Substitutions in a nanobody against dTTP/UTP pyrophosphatase

The starting design is a nanobody that sits against helices, a loop and a strand of dTTP/UTP pyrophosphatase from Alkaliphilus metalliredigens.

Target: MERLILASNSPRRKEILQNLHVKFDIIVSDVDEVFNEKDHPAKIVETLAYLKAEDVANRIDRDAIIIGADTIVVKNGIIGKPKNKQDARDILRTLSGDVHEVITGIVVLDTSSGYTVIDHVVTEVYMKKITDEEIERYIATGEPMDKAGAYGIQGRAAVFVEKIVGDYYNVVGLPICKLGEVLHKHFHINLL

Starting design: QVQLVESGGGLVQAGGSLRLSCAASGFTFSNFAMAWFRRAPGKEREFVAAISARRGITYYTDSVKGRFTISRDHAKNTVSLQMNSLRPEDTAVYYCARIYIRGGEVEGVPFDYWGQGTRVTVSA

This is the structural model for those sequences.
Amino acid sequence: MERLILASNSPRRKEILQNLHVKFDIIVSDVDEVFNEKDHPAKIVETLAYLKAEDVANRIDRDAIIIGADTIVVKNGIIGKPKNKQDARDILRTLSGDVHEVITGIVVLDTSSGYTVIDHVVTEVYMKKITDEEIERYIATGEPMDKAGAYGIQGRAAVFVEKIVGDYYNVVGLPICKLGEVLHKHFHINLL
Amino acid sequence: QVQLVESGGGLVQAGGSLRLSCAASGFTFSNFAMAWFRRAPGKEREFVAAISARRGITYYTDSVKGRFTISRDHAKNTVSLQMNSLRPEDTAVYYCARIYIRGGEVEGVPFDYWGQGTRVTVSA
């Protein structure tokens, strides 16, 4: 059993940590993602990230450093996963030719002490104008349906993103630069 | 659901002792820090003592150091506060809390959980 636990089933978050050759276990959280939609987006992602780490802390009885995360897309409100293909079209049209934010909350919880760091990272994403034909071809790939904002920057939607201002890995789903700083400063763990 | 139930409060004369107890349920007790807070009449809730999760490191506010001892029992899922050399200024409702020991900046999200409280009255 490893000291580090990723409290997430996200393949993208798993891959980021794996590519650093970090030893860790995965324990999937099972929490209702309940939040007040009127709360500031940063508070929402910090709350949801904490609830995920807390749930894992309630499933183990040992020393561990638990990493929770939650990622949202924000443009005039929170944009979740598309409910169906029509919703995916509507979302992509909303993001087209404009800027939106991707916000990830992170939590690092130490079960030995109860010491916990909670933080968030914001990245601005600028999309080109996306034609209706491009939207249909992208939806046909199936990629949009399990992703907040109906797109994934690592995949076929890479051709839609003109630039970002901020951490690329935050858009993927795990702001590894900030996480590395938190682990080093507060938990004396070096990712590199 | 996190539940914290305090007991052991009462009336005691100055110089006396009381032992408070807190029964915890609904979470993996050993993995979370616990604390005692108190609220005196007409005042805000203030920190009294805390104990870290599995490591059991203790922390005290200055006014209780040397008089109060916080402890926890992982087998019984209880936190205790032994209060010795009590003073009238210790009169308050005492609350058990599950807390996290914070590092870094937070947008003010409250993750602390509280019991109902137990009253301690210290007569002159």
């Amino acid at each position: 059993m490893e000291r580090l636990i990723l409290a997430s089933n996200s393949p993208r978050r798993k891959e980021i940590l794996q590519n650093l050759h970090v030893k860790f276990d995965i324990i999937v959280s099972d929490v209702d993602e309940v939040f007040n939609e009127k709360d500031h987006p940063a508070k929402i992602v910090e709350t949801l990230a904490y609830l995920k780490a807390e749930d894992v802390a309630n499933r183990i009885d040992r020393d561990a450093i638990i990493i929770g995360a939650d990622t949202i897309v924000v443009k005039n409100g929170i944009i979740g996963k598309p409910k169906n293909k029509q919703d995916a079209r509507d979302i992509l049209r909303t993001l087209s030719g404009d800027v939106h934010e991707v916000i990830t909350g992170i939590v690092v919880l130490d079960t030995s002490s109860g010491y916990t760091v909670i933080d968030h990272v914001v990245t601005e994403v600028y999309m080109k104008k996306i034609t209706d034909e491009e939207i249909e071809r992208y939806i046909a790939t199936g990629e949009p349906m399990d992703k907040a904002g109906a797109y994934g920057i690592q995949g076929r939607a890479a051709v839609f993103v003109e630039k970002i201002v901020g951490d690329y890995y935050n858009v993927v789903g795990l702001p590894i630069c900030k996480l590395g700083e938190v682990l080093h400063k507060h938990f004396h763990i070096n990712l590199l | 659901q996190v539940q914290l139930v305090e007991s052991g409060g009462g009336l005691v004369q100055a110089g006396g002792s009381l032992r408070l107890s807190c029964a915890a349920s609904g979470f993996t007790f050993s993995n979370f820090a616990m604390a005692w807070f108190r609220r005196a009449p007409g005042k805000e809730r203030e920190f009294v003592a805390a104990i870290s999760a599995r490591r059991g490191i203790t922390y005290y506010t200055d006014s209780v150091k040397g008089r109060f001892t916080i402890s926890r029992d992982h087998a019984k899922n209880t936190v205790s506060l032994q209060m010795n050399s009590l003073r009238p200024e210790d009169t308050a409702v005492y609350y058990c809390a599950r807390i996290y020991i914070r590092g870094g900046e937070v947008e003010g999200v409250p993750f602390d959980y509280w019991g109902q409280g137990t009253r301690v009255t210290v007569s002159a």

Numbering is sequential along each chain, not by an antibody scheme. CDR1 rests on the target's E54–D61 stretch, CDR2 holds its D61–D63 and T111–S113 loops, and CDR3 pairs with its G114–T116 strand. Substitutions are always in the binder. All structures and outcomes come from computational predictions assessed at the interface, not from measurements.

1. Q: Binder A53, R55 and G103 make backbone hydrogen bonds with target S113, S112 and T116, respectively. How is predicted binding affected by A53->S, R55->E and G103->E?

A: Probably negatively, so the starting design remains the current lead. S53 adds hydrogen bonds to the target's T111–G114 backbone, but E103 loses the T116 bond and lies against target Y115. That loss may outweigh the gain.

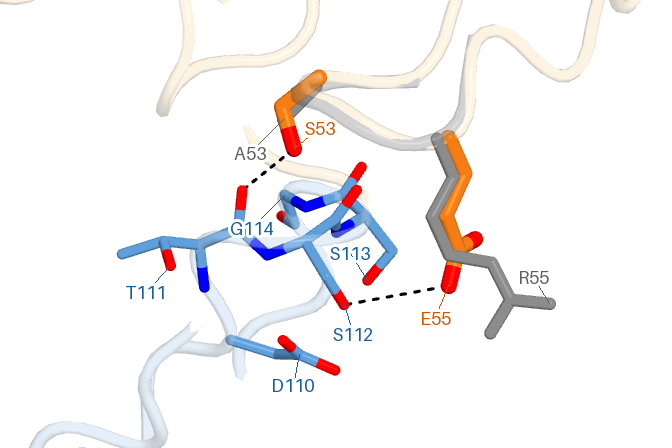
A53->S and R55->E by target D110–G114, with old side chains gray, new ones orange and target residues blue. Each close-up shows one of several predicted models, with close polar atoms joined by dashes; some don't hold up in repeat predictions, and the text doesn't count them.

2. Q: Binder A53 and G103 bond to the target backbone, while V106 grazes target E46 and I118. Is A53->G with G103->L and V106->T an upgrade for predicted binding?

A: No, it's a large downgrade. No reliable binding arrangement emerges, so contacts cannot show which substitution is responsible.

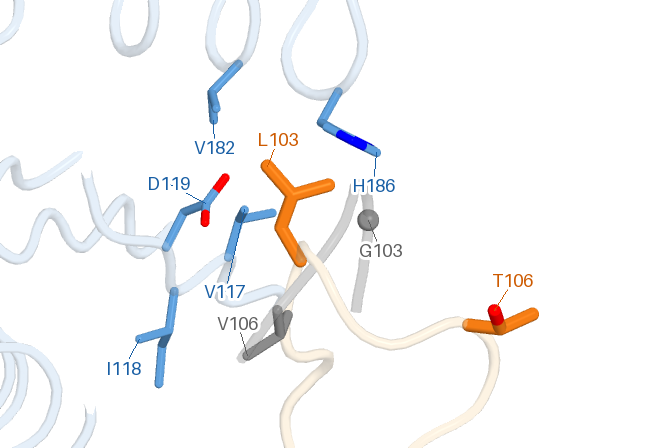
G103->L and V106->T near target V117, I118 and H186, with the old binder overlaid on the new pose.

3. Q: Binder Y100 rests on target T116 and I118, A53 and G103 make backbone bonds, and I57 has no steady contact. Where does a design with A53->S, I57->T, Y100->G and G103->E stand in predicted binding?

A: Far behind the current lead. Its placement is uncertain. Removing the side chain at 100 plausibly costs packing, though that substitution is not isolated.

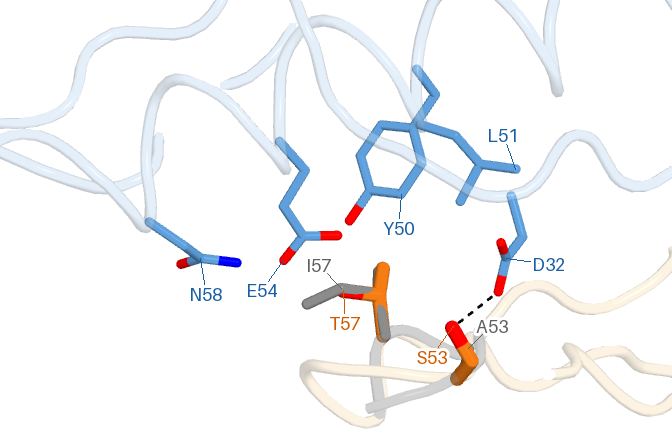
A53->S and I57->T near target Y50, E54 and N58, with the old binder overlaid on the new pose.

4. Q: Binder A53 bonds to target S113, I101 pairs with target G114 and T116, and R102 brushes target Y115 and T116. If built, would a design with A53->G, I101->L and R102->A outbind the current lead?

A: Probably not; it is predicted to fall far short. It finds no dependable pose. Glycine may loosen CDR2, but no contacts confirm this.

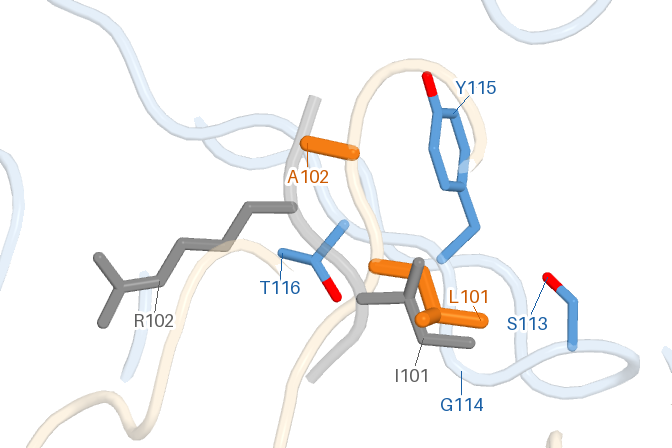
I101->L and R102->A beside target S113–T116.

5. Q: Binder A53 touches target S113, while Y100, I101 and R102 run along the target's G114–I118 strand. Any predicted binding penalty from A53->S, Y100->I, I101->L and R102->Y?

A: None; it's a large bonus, and this design becomes the current lead. S53 hydrogen-bonds to the target's T111–G114 backbone, I100 meets target Y50 and T116, L101 keeps the strand pairing, and Y102 reaches target V117 and H186. A small hydroxyl likely suits the exposed loop backbone, and a ring offers broad packing, but the credit cannot be divided.

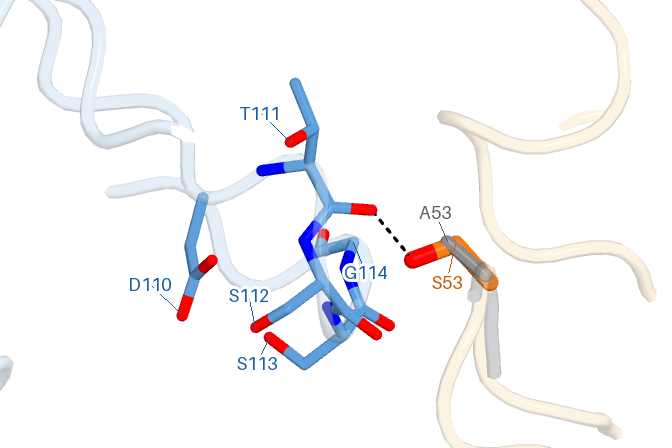
A53->S beside target D110–G114.

6. Q: Binder R55 bonds to target S112 and lies near target R3, also positive; I99 and G103 have no steady partners. Do R55->E, I99->V and G103->E raise, lower or preserve predicted binding?

A: They raise it, and all three carry forward. E55 keeps the backbone bond to target S112 and also touches S113, E103 skims target Y115 and H186, and V99 stays unengaged. Reduced charge repulsion may contribute, though both glutamates also appear in design 1, so context seems to matter.

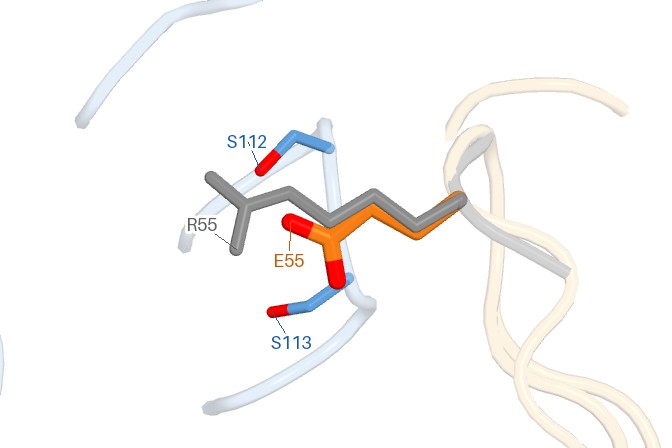
R55->E beside target S112 and S113.

7. Q: Binder E55 lies against target S112 and S113, and Y102 against target V117 and H186. How is predicted binding affected by E55->R and Y102->G?

A: It isn't, really, and the current lead stays. R55 hydrogen-bonds to target S113, G102 only grazes target Y115, and binder Y113 regains a bond to target E54. Gains may offset losses; neither replaced residue appears essential.

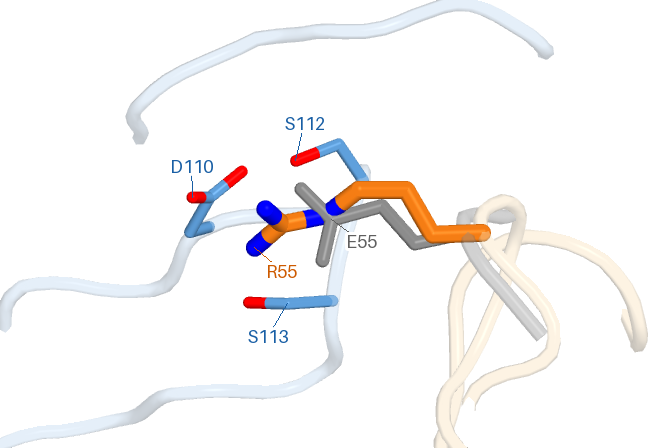
E55->R beside target D110, S112 and S113.

8. Q: Binder T28 hydrogen-bonds to target N58, and R54 forms salt bridges with target D61 and D63. Is T28->Y with R54->N an upgrade for predicted binding?

A: No, it's a steep downgrade. Y28 hydrogen-bonds to target D61 and N54 to target D63, but the salt bridges vanish, as does binder S30's bond to D61. Neutral groups likely make poor replacements for a positive charge at this acidic loop.

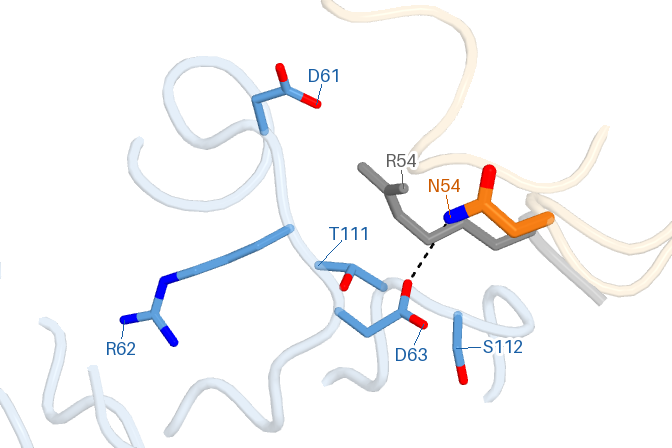
R54->N beside target D61–D63, T111 and S112.

9. Q: Binder I100 contacts target Y50, T116 and I118, while I57, G108 and D112 lack steady partners. Where do I57->T, I100->P, G108->D and D112->H leave predicted binding?

A: Level with the current lead, which is kept. P100 retains only target T116, but binder V109 and F111 take up target I118, and E103 bonds to target H186, perhaps compensating.

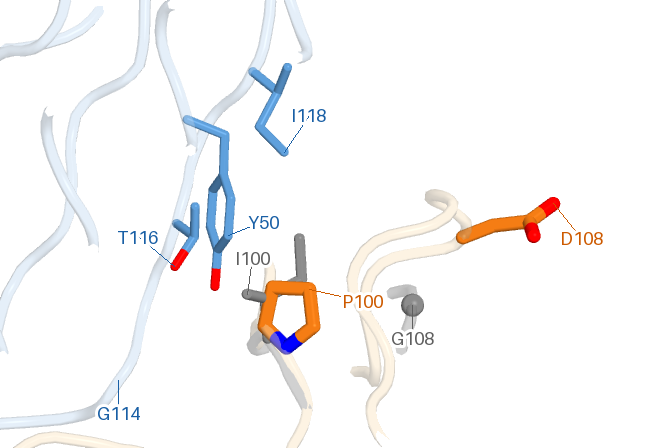
I100->P and G108->D with target Y50, T116 and I118.

10. Q: Binder S52 touches target S113, and F111 rests on target T47, Y50 and L51. If built, would a design with S52->L and F111->Y outbind the current lead?

A: Probably not; they are predicted to be even, so neither substitution is kept. L52 still touches target S113, and Y111 covers target Y50 and I118. Either aromatic ring seems to suit this patch.

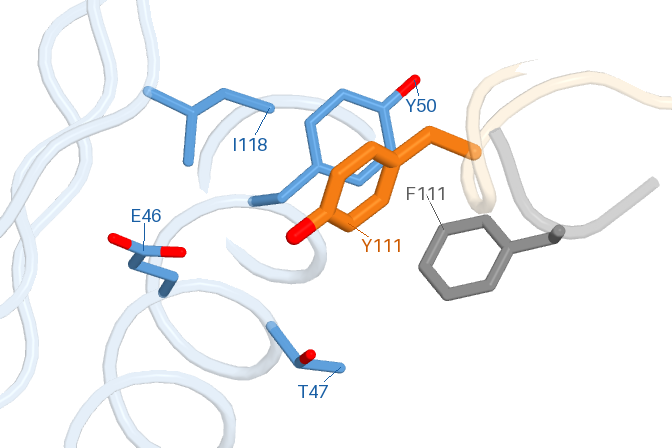
F111->Y near target T47, Y50 and I118, with the old binder overlaid on the new pose.

11. Q: Binder S53 bonds to target T111–G114, while I100, L101 and Y102 line the target strand. Any predicted binding penalty from S53->G, I100->F, L101->I and Y102->R?

A: Yes, a heavy one. The nanobody cannot be placed reliably. Glycine at 53, shared with designs 2 and 4, is a suspect, though the CDR3 substitutions may contribute.

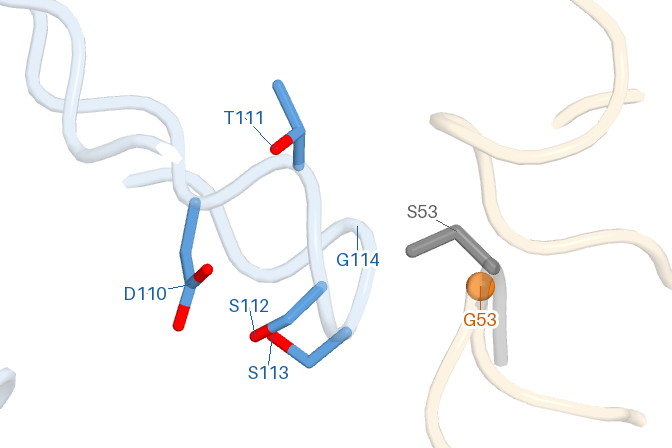
S53->G beside target D110–G114.

12. Q: Binder S53 hydrogen-bonds to the target's T111–G114 backbone, and Y102 covers target V117 and H186. Do S53->A and Y102->R raise, lower or preserve predicted binding?

A: They lower it slightly. A53 loses the hydroxyl's bonds but keeps its backbone bond and packing with target S113, while R102 only brushes the target strand. Alanine apparently preserves much of the fit.

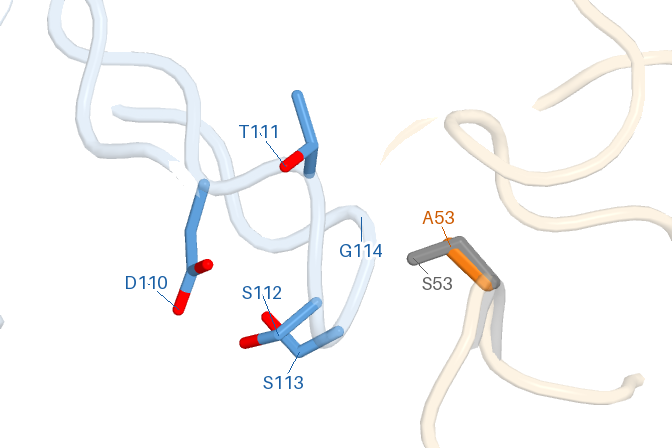
S53->A beside target D110–G114.

13. Q: Binder F32 rests on target E54, A57 and N58, S53 bonds to target T111–G114, and L101 pairs with the target strand. How is predicted binding affected by F32->S, S53->Y and L101->M?

A: Very negatively. The nanobody shifts: Y53 takes over F32's helical patch, S32 bonds to target E54, and M101 trades strand pairing for a bond to target Y50. Tyrosine may be too bulky for serine's niche.

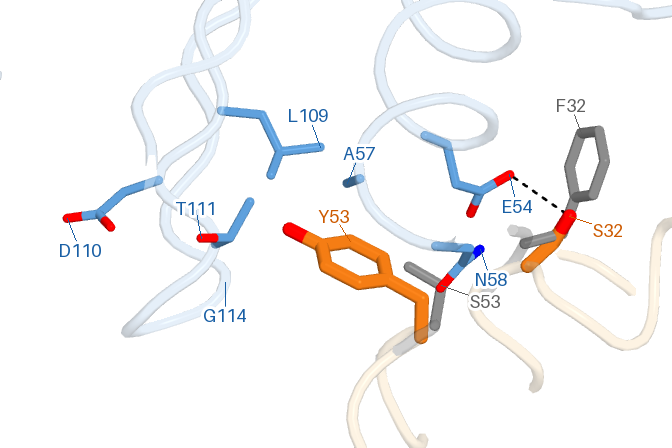
S53->Y and F32->S near target E54, A57, N58 and L109, with the old binder overlaid on the new pose.

14. Q: Binder S53 bonds to target T111–G114, and I100 contacts target Y50, T116 and I118. Is S53->G with I100->P an upgrade for predicted binding?

A: No, it's a large downgrade. G53 keeps only its backbone bond to target S113, and P100 touches target T116 and I118. Since design 9 tolerates this proline, glycine is the likelier cause, perhaps through lost contact and added flexibility.

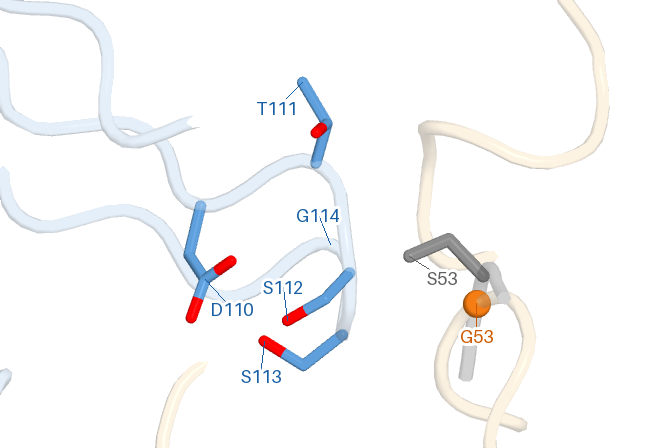
S53->G with target D110–G114.

15. Q: Binder S53 and E55 hold the loop around target S112, and F111 rests on target T47, Y50 and L51. Where do S53->G, E55->R and F111->E leave predicted binding?

A: Far behind the current lead. No trustworthy pose appears. Glycine at 53 is again suspect, and glutamate probably fits poorly where an aromatic ring sat.

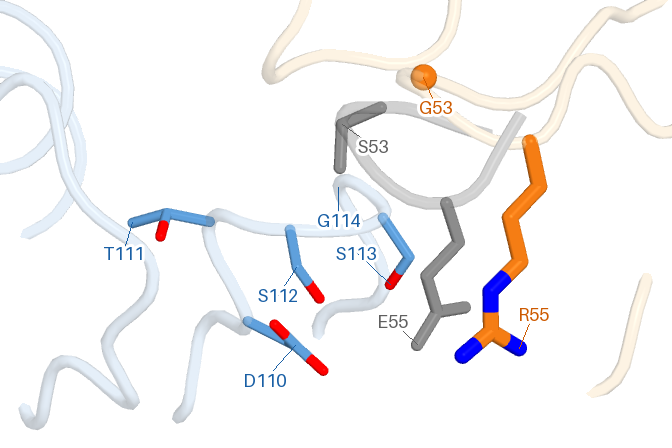
S53->G and E55->R beside target D110–G114.

16. Q: Binder G108 and D112 make no lasting target contact. If built, would a design with G108->D and D112->N outbind the current lead?

A: Most likely, yes, by prediction, and both substitutions are kept. Neither new residue engages the target, while binder F111 exchanges target L51 for I118. The contacts do not explain the gain.

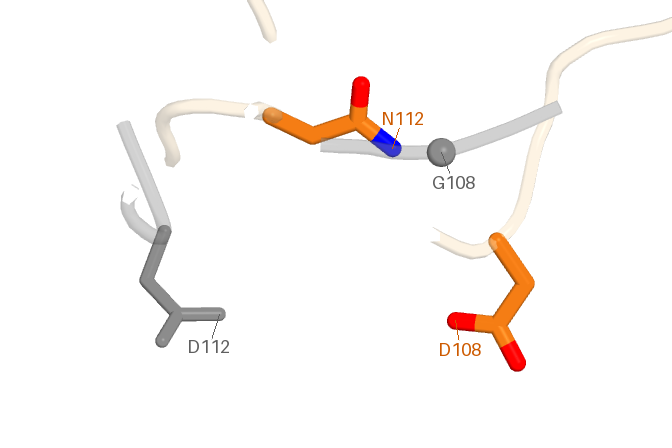
G108->D and D112->N, with no target residue close enough to draw.

Design 16 is the overall best, with a confidently modelled interface and far better predicted binding than the start. It carries A53->S, R55->E, I99->V, Y100->I, I101->L, R102->Y, G103->E, G108->D and D112->N.

Final design: QVQLVESGGGLVQAGGSLRLSCAASGFTFSNFAMAWFRRAPGKEREFVAAISSREGITYYTDSVKGRFTISRDHAKNTVSLQMNSLRPEDTAVYYCARVILYEGEVEDVPFNYWGQGTRVTVSA

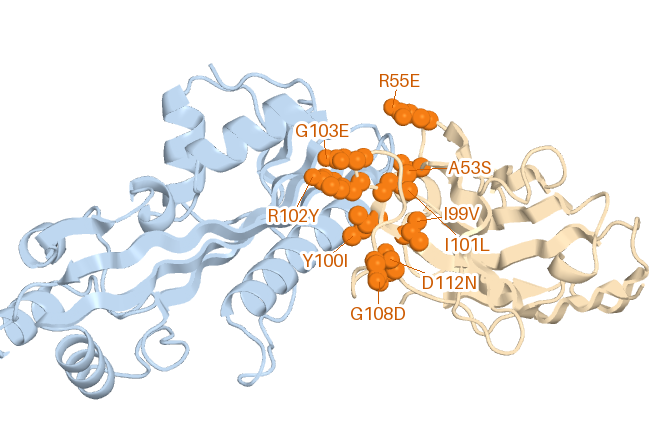
The whole final complex, with the target pale blue, the binder pale orange and side chains that differ from the start as orange spheres.

The predictions favor a binder that holds the target's loops, strand and helix together. In CDR2, they favor a small side chain at 53, preferably serine, against the target's T111–G114 backbone, and arginine at 54 for target D61 and D63. In CDR1, polar T28, S30 and N31 and aromatic F32 cover the target's E54–D61 stretch.

In CDR3, the favored design has R98 pairing with target E54, a nonpolar residue at 100, leucine at 101 with its backbone bonded to the target strand, and an aromatic ring at 111 against target Y50. Binder positions 52, 55 and 102 appear more forgiving.

The predictions disfavor glycine at binder position 53 most consistently. Designs with a bulky residue there, a neutral one at 54, glycine at 100 or an acid at 111 also fare far worse, though each of these comes with other substitutions.